Antibody variants against a Streptomyces SH3 domain-containing protein

The target is an SH3 domain-containing protein from Streptomyces, or possibly one domain of it: MKIRRALATAAATAALAGGLTAAPATADTNAAAVTCNGWGTHTDVDDWDEVRWDIPRAYIRSGPYAECSSEYTLGSAALVDISCYVVNDYGRKWTYVVYHTQGYIFHGWVYDVNLTYGGSRRAC

Its site spans mainly strands and loops, mixing aromatic and charged side chains. The starting binder is an antibody Fv: VH: QVQLVQSGAEVKKPGASVKVSCKASGYLFTNAQFHWVRQAPGQGLEWMGRIQYYRGLTKYAPRLQDRVTMTRDTSTSTVYMELSSLRSEDTAVYYCARDENGVIAYWGQGTTVTVSS VL: DVVMTQSPLSLPVTLGQPASISCKSSQSLVDDEGESQLNWFQQRPGQSPRRLIYEASKRDSGVPDRFSGSGSGTDFTLKISRVEAEDVGVYYCMQDLYPPNTFGQGTRLEIK

Computed backbone of the complex, before any changes:
């Protein structure tokens, strides 16, 4: 089963350089950017998941948003250790993962739609 | 660091099969994906398919799916591509490649397969 | 299948001058997280291909900084700021968002 999210996450905030002071409090504080830090580091893994085999890749990101930088790109069916999830400001679930390579450990946020088993069931 | 060493050149007749091996060394592991890409003489590159090394899961190009089989042997760090019912149009250099960052990155030296009557 | 169209197909360049190669896809290569799945490979004469750029603009380690990739959606460009003799070869773009993976026809770069 393919679950495709629409590209609604990026387009709304790119057009305006400066905030308008007349906007309600929520619009003017976050209109320009998402917050990629401050969500914690959660390397206390207690389960596992995998990247869906029917997609080519998934991203380990610095924060639970597609706008956050990619720390590592996982291939199809890659196995990951998982810790906990958050729901971001767009209402999307992201799971904190730990991924071991030879000599390196990558950790960060993966969008749950790209995980075969839907990511962590434990809220951070 | 990653090295992919392929089996030697092959000469085949139409209707035969060929099986090309690709032995990986260096950093090699459970989440690797291997691809096969071929290049006919004087032509560009054609993706044939991929195999996920750990699970053995495959995806083939639709044009080739009835004739191609990809397998792996984890005890020898080797992946294989077999192409059956060979035709003269299958004359090409066959490359194995391993991904990095979800994208084809490291390529073997290529294996020339010549199909002639 | 996504059709990848490169131009030019032949690119003679004077040493030290810039080179630019265009790659256009028959459909958008932006994935559902906003990343463009367009990659560039170099094949020197008699050699296997080598990855230069992945995800439109990310340069592999060991690739000189005179190589850069840009573009999004359907239009992509590989640039070489100053061509050197070792840059002779064929350059391919490849998309890997929609199976089967597909390559452009190749652009042969030559020193004139």
């Amino acid at each position: 089963m393919k679950i495709r999210r629409a590209l609604a996450t990026a387009a709304a905030t790119a057009a305006l350089a400066g905030g308008l002071t007349a906007a309600p409090a929520t619009a003017d504080t976050n209109a320009a950017a998402v917050t990629c830090n401050g969500w914690g580091t959660h390397t206390d893994v207690d389960d596992w998941d995998e990247v869906r085999w029917d997609i080519p890749r998934a991203y380990i990101r610095s924060g639970p948003y597609a706008e956050c930088s990619s720390e590592y790109t996982l291939g199809s069916a890659a196995l990951v250790d998982i810790s906990c999830y958050v729901v971001n400001d767009y209402g999307r679930k992201w799971t904190y993962v730990v991924y071991h390579t030879q000599g390196y450990i990558f950790h960060g946020w993966v969008y749950d739609v790209n995980l075969t088993y839907g990511g962590s069931r434990r809220a951070c | 660091q990653v090295q992919l060493v392929q089996s030697g050149a092959e000469v085949k007749k139409p209707g035969a099969s060929v099986k090309v091996s690709c032995k990986a060394s260096g950093y090699l592991f459970t989440n690797a994906q291997f691809h096969w890409v071929r290049q006919a003489p004087g032509q560009g590159l054609e993706w044939m398919g991929r195999i996920q090394y750990y699970r053995g899961l495959t995806k083939y190009a639709p044009r080739l799916q009835d004739r191609v089989t990809m397998t792996r042997d984890t005890s020898t760090s080797t992946v294989y591509m077999e192409l059956s019912s060979l035709r003269s149009e299958d004359t090409a250099v066959y490359y194995c490649a391993r991904d990095e960052n979800g994208v084809i990155a490291y390529w073997g030296q290529g294996t020339t397969v010549t199909v002639s009557s | 299948d996504v059709v990848m169209t490169q131009s030019p197909l032949s690119l003679p360049v004077t040493l030290g001058q810039p080179a630019s190669i265009s790659c256009k896809s028959s459909q958008s290569l932006v994935d559902d997280e906003g990343e463009s799945q367009l990659n560039w490979f170099q094949q020197r004469p008699g050699q296997s291909p080598r990855r230069l750029i992945y995800e439109a603009s990310k340069r592999d380690s060991g690739v000189p900084d005179r190589f850069s990739g840009s573009g999004s959606g359907t239009d992509f460009t590989l640039k070489i700021s100053r061509v050197e003799a070792e840059d002779v070869g064929v350059y391919y773009c490849m998309q890997d968002l929609y199976p089967p993976n597909t390559f452009g026809q190749g652009t042969r770069l030559e020193i004139k």

H: and L: mark heavy- and light-chain residues, target residues carry no prefix, and numbering is sequential along each chain. Every structure and outcome here comes from computation, not from an experiment. Each design is compared with the template, the best design so far.

What does H:p.Leu57Ile/L:p.Glu55His do, given that H:Leu57 rests against Trp53 and L:Glu55 hydrogen-bonds to Thr73? It is predicted to diminish binding. The complex cannot be modelled reliably, so neither mutation can be singled out.

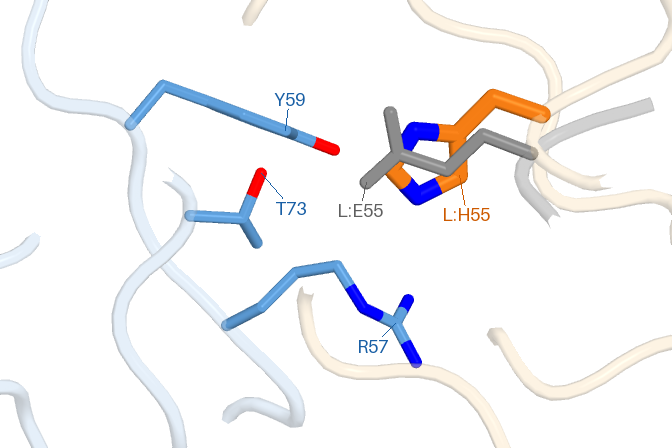
L:p.Glu55His near Arg57, Tyr59 and Thr73, with the old side chain gray, the new one orange and target residues blue. Throughout, dashed lines are the polar contacts of just the one model drawn; some don't hold up in repeat predictions, and the text doesn't count them.

How does L:p.Asp31Glu/L:p.Lys58Thr fare, where L:Asp31 hydrogen-bonds to Tyr59 and L:Lys58 grazes Ser70? The pair is predicted to diminish binding sharply. No dependable structure emerges to show why.

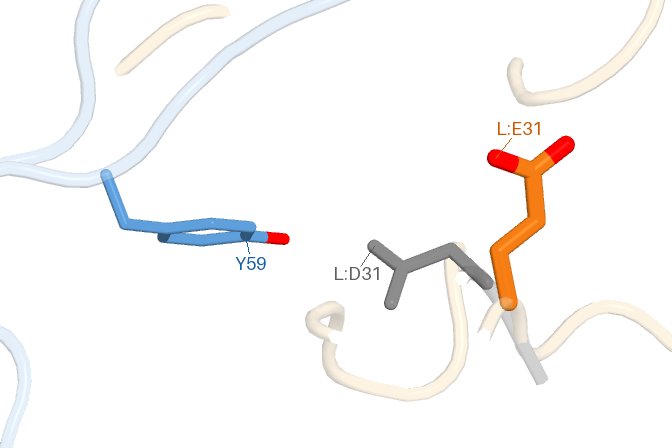
L:p.Asp31Glu beside Tyr59.

What follows from H:p.Leu57Trp/L:p.Asp96Tyr? H:Leu57 contacts Trp53, while L:Asp96 holds Arg57 through a salt bridge and a backbone hydrogen bond. Replacing both is predicted to diminish binding greatly. The new arrangement is uncertain, but tyrosine cannot supply the negative charge that complements Arg57, which may contribute.

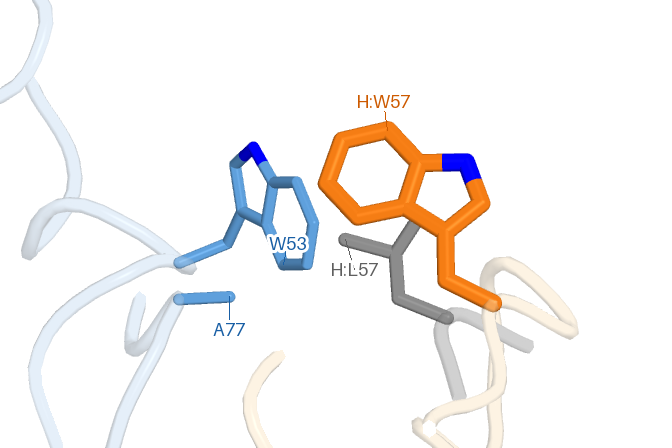
H:p.Leu57Trp near Trp53 and Ala77, overlaid on the template's pose.

What about H:p.Leu57Met/L:p.Asp31Tyr, which replaces partners of Trp53 and Tyr59, respectively? This design is predicted to diminish binding, with a placement too uncertain to explain the loss. The starting antibody remains the template.

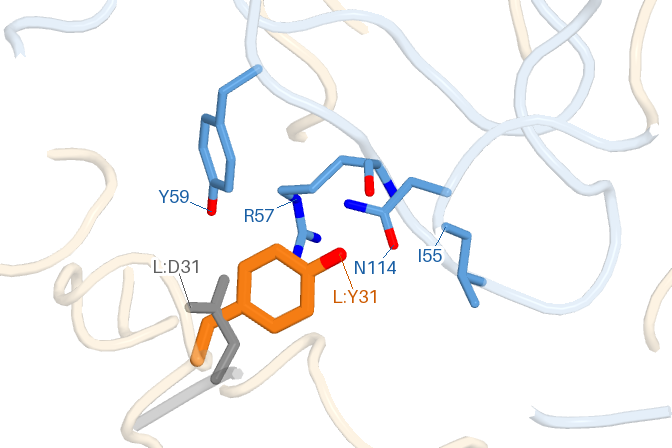
L:p.Asp31Tyr near Ile55, Arg57, Tyr59 and Asn114, overlaid on the template's pose.

Does H:p.Thr30Asp matter, when H:Thr30 has no lasting contact with the target? It is predicted to boost binding greatly and is carried forward. H:Asp30 lies against Tyr99 and hydrogen-bonds to Thr101, so its carboxylate, a good hydrogen-bond acceptor, probably adds an anchor. The antibody also shifts, bringing H:Arg50 onto Trp53, H:Arg55 to the Ala77 backbone and H:Asn101 onto Thr73, while giving up hydrogen bonds from L:Asp31, L:Glu55 and the L:Asp96 backbone.

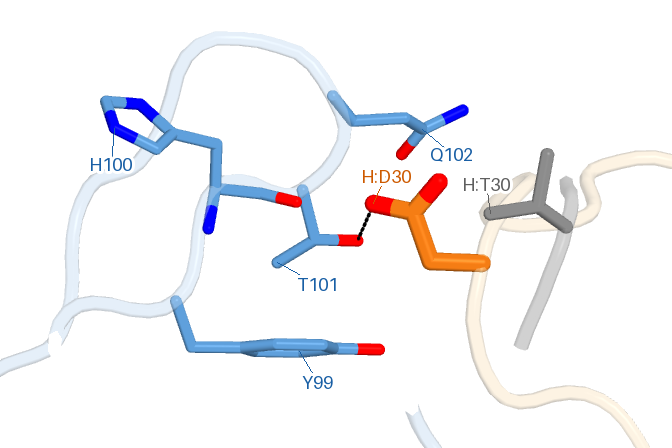
H:p.Thr30Asp with Tyr99, His100, Thr101 and Gln102.

What comes of H:p.Leu28Ile, where the leucine leans on Gln102? Predicted binding is about the same, and the template stays. H:Ile28 keeps no steady contact, but in the shifted pose H:Tyr27 hydrogen-bonds to the Gln102 backbone, perhaps compensating.

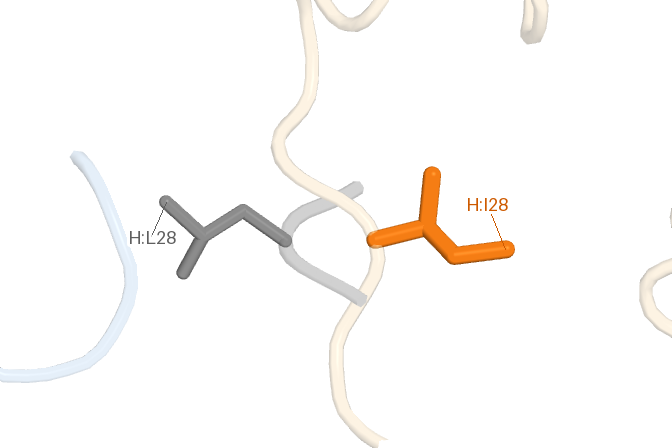
H:p.Leu28Ile, with the template overlaid on the new pose.

How does the interface take H:p.Tyr27Gln/H:p.Asn31Ile? H:Tyr27 only brushes Gln102, and H:Asn31 sits against Ala78. Together the mutations are predicted to diminish binding steeply. H:Gln27 grazes Tyr104 and H:Ile31 meets Tyr99, but the antibody moves, and H:Arg50 and H:Gln52 leave Trp53. That lost packing may outweigh the new contacts.

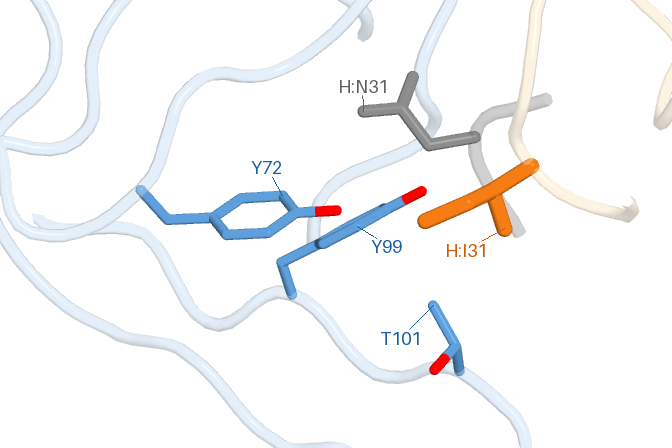
H:p.Asn31Ile near Tyr72, Tyr99 and Thr101, with the template overlaid on the new pose.

What happens with H:p.Gly102Ala/H:p.Val103Ile? The H:Gly102 backbone hydrogen-bonds to Arg57, which H:Val103 scarcely reaches. The pair is predicted to boost binding and joins the template. The backbone bond survives and both new side chains press against Arg57, although H:Asn101 leaves Thr73. One extra carbon apiece probably fills space around the arginine, but their shares cannot be separated.

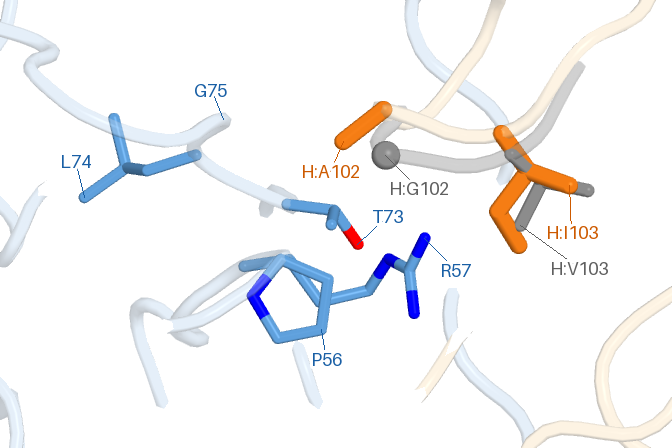
H:p.Gly102Ala/H:p.Val103Ile with Pro56, Arg57, Thr73, Leu74 and Gly75.

What is the effect of H:p.Arg55Leu? H:Arg55 forms a salt bridge with Glu50, lies against Ala77 and hydrogen-bonds to its backbone. This single mutation is predicted to diminish binding severely. Leucine merely skims Ala77, and the pose shifts, parting H:Arg50 from Trp53. New hydrogen bonds to Thr101 and Gln102 elsewhere apparently cannot replace arginine's charge and reach.

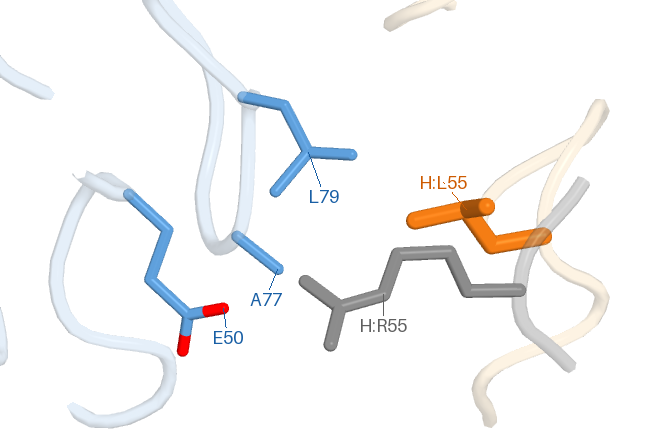
H:p.Arg55Leu with Glu50, Ala77 and Leu79.

Where does H:p.Ala102Trp/L:p.Glu33Tyr lead? H:Ala102 engages Arg57, while L:Glu33 pairs with Arg61, hydrogen-bonds to Asn114 and touches Ala66 and Tyr111. The design is predicted to diminish binding heavily. Without a trustworthy pose, crowding by tryptophan and loss of the salt bridge are only plausible explanations.

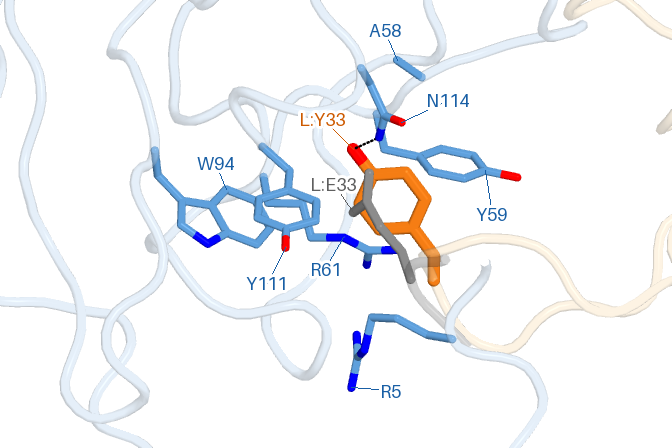
L:p.Glu33Tyr with residues including Tyr59, Arg61, Tyr111 and Asn114.

How about L:p.Glu35Arg/L:p.Ser36Tyr? L:Glu35 rests on Tyr59 and forms a salt bridge with Arg61, whereas L:Ser36 has no stable target partner. These mutations are predicted to diminish binding greatly. The structure is unreliable, though reversing the charge beside Arg61 could turn attraction into repulsion.

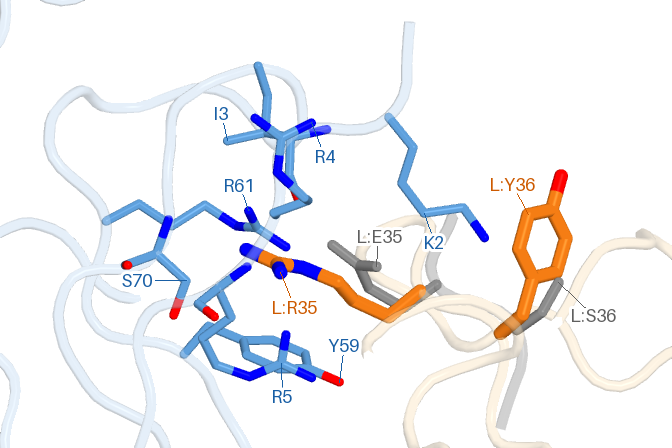
L:p.Glu35Arg/L:p.Ser36Tyr overlaid on the template's pose, near residues including Tyr59, Arg61 and Ser70.

What does L:p.Ser57Gln bring to a position without a persistent target contact? It is predicted to leave binding essentially unchanged and is not kept. Glutamine finds no steady partner either, which likely explains the result.

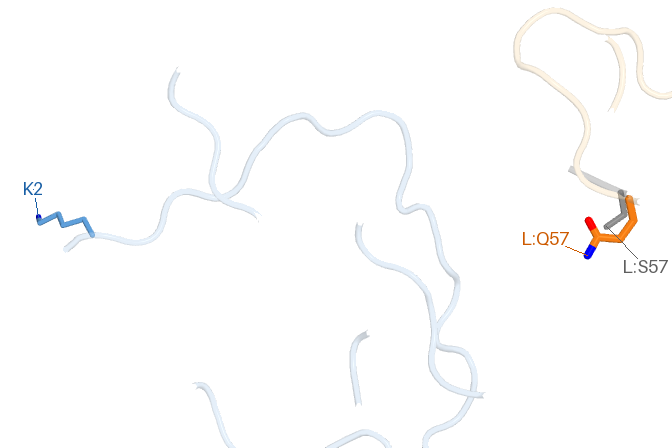
L:p.Ser57Gln with Lys2.

How does H:p.Arg55Gly/H:p.Thr58Leu compare, given that H:Arg55 holds Glu50 and Ala77 while H:Thr58 brushes Trp53? It is predicted to diminish binding sharply. Neither new residue engages the target, and the repositioned antibody loses packing on Trp53, although L:Asp32 gains a salt bridge with Arg52. Losing H:Arg55 may be enough, as the earlier leucine variant suggests.

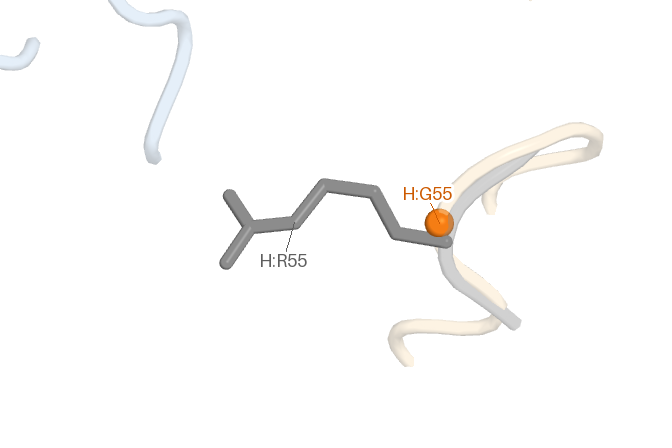
H:p.Arg55Gly, with the template overlaid on the new pose.

What if H:p.Gln52Tyr/H:p.Arg55Phe replaces the glutamine against Trp53 and the arginine at Glu50 and Ala77? The two rings are predicted to diminish binding greatly. In a shifted pose, H:Tyr52 touches Ser76 and hydrogen-bonds to its backbone, but H:Phe55 has no lasting partner. The missing positive charge is again a likely factor.

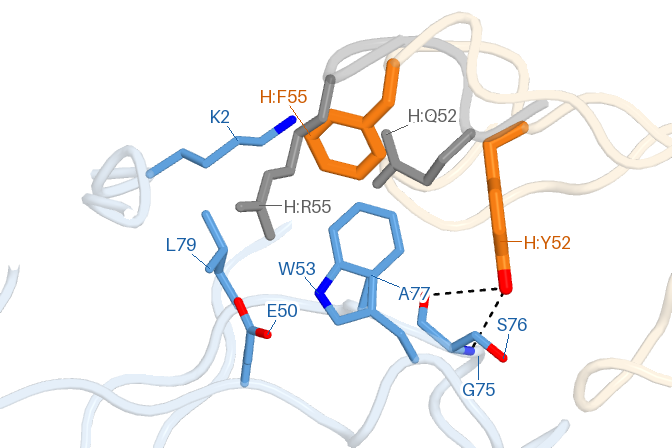
H:p.Gln52Tyr/H:p.Arg55Phe with residues including Glu50, Trp53, Ser76 and Ala77.

What results from H:p.Phe29Tyr/H:p.Asn31Asp? H:Phe29 contacts Gln102, and H:Asn31 touches Ala78 and hydrogen-bonds to Tyr99. This pair is predicted to boost binding and is carried forward. As the pose adjusts, H:Tyr29 settles against Tyr72 and Thr101. H:Asp31 nestles by Ala78 and hydrogen-bonds to Tyr72, Tyr99 and the Gly75 backbone, while H:Asp30 gains bonds to Thr101. The richer polar network probably helps, though neither mutation is tested alone.

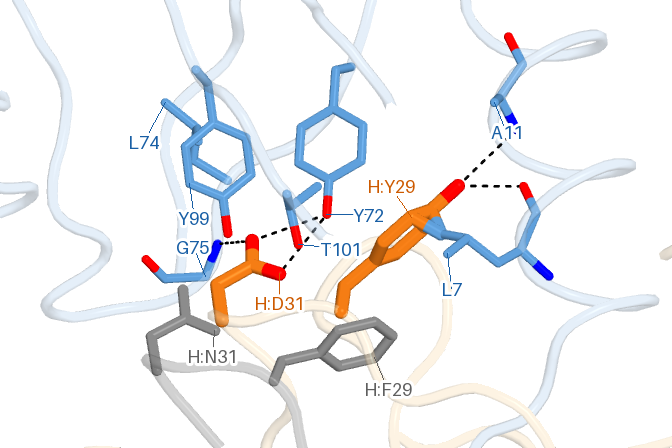
H:p.Phe29Tyr/H:p.Asn31Asp with residues including Tyr72, Gly75, Tyr99 and Thr101.

What does H:p.Gly26Tyr/L:p.Asp32Ile do? H:Gly26 has no regular target contact, while L:Asp32 touches Tyr111 and hydrogen-bonds to Asn114. Predicted binding holds roughly level, so the template stands. H:Tyr26 stays unengaged, and L:Ile32 lies against Tyr111 and Val113, perhaps trading a hydrogen bond for comparable nonpolar contact.

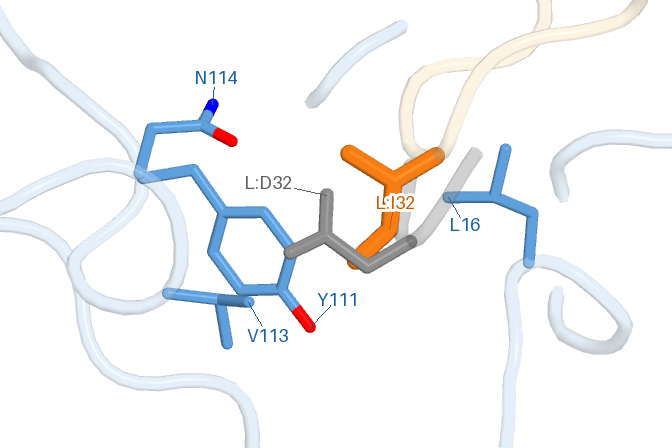
L:p.Asp32Ile with Leu16, Tyr111, Val113 and Asn114.

The best design overall carries H:p.Phe29Tyr/H:p.Thr30Asp/H:p.Asn31Asp/H:p.Gly102Ala/H:p.Val103Ile, a combination predicted to boost binding greatly over the start, with a confidently modelled interface: VH: QVQLVQSGAEVKKPGASVKVSCKASGYLYDDAQFHWVRQAPGQGLEWMGRIQYYRGLTKYAPRLQDRVTMTRDTSTSTVYMELSSLRSEDTAVYYCARDENAIIAYWGQGTTVTVSS VL: DVVMTQSPLSLPVTLGQPASISCKSSQSLVDDEGESQLNWFQQRPGQSPRRLIYEASKRDSGVPDRFSGSGSGTDFTLKISRVEAEDVGVYYCMQDLYPPNTFGQGTRLEIK

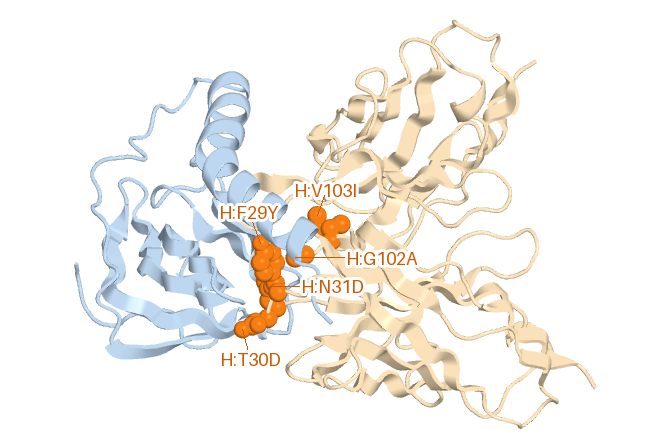
The final complex, with the target pale blue, the binder pale orange and side chains that differ from the start as orange spheres.

What does this target want from a binder? The predictions favor hydrogen-bonding side chains in the first heavy-chain loop, facing Tyr72, Tyr99 and Thr101: H:Asp30 most clearly, and H:Tyr29 with H:Asp31 as a pair. They also favor modest nonpolar bulk against Arg57, from H:Ala102 with H:Ile103, and a long, positive H:Arg55 at Glu50. The preferred model keeps H:Arg50, H:Gln52 and H:Leu57 around Trp53, and pairs the acidic L:Glu33 and L:Glu35 with Arg61 and L:Asp96 with Arg57.

The predictions argue against replacing H:Arg55. Removing those light-chain acids, loosening the packing on Trp53 or swapping H:Ala102 for a large ring also looks unfavorable, although that evidence comes mostly from paired mutations, several without a reliable structure.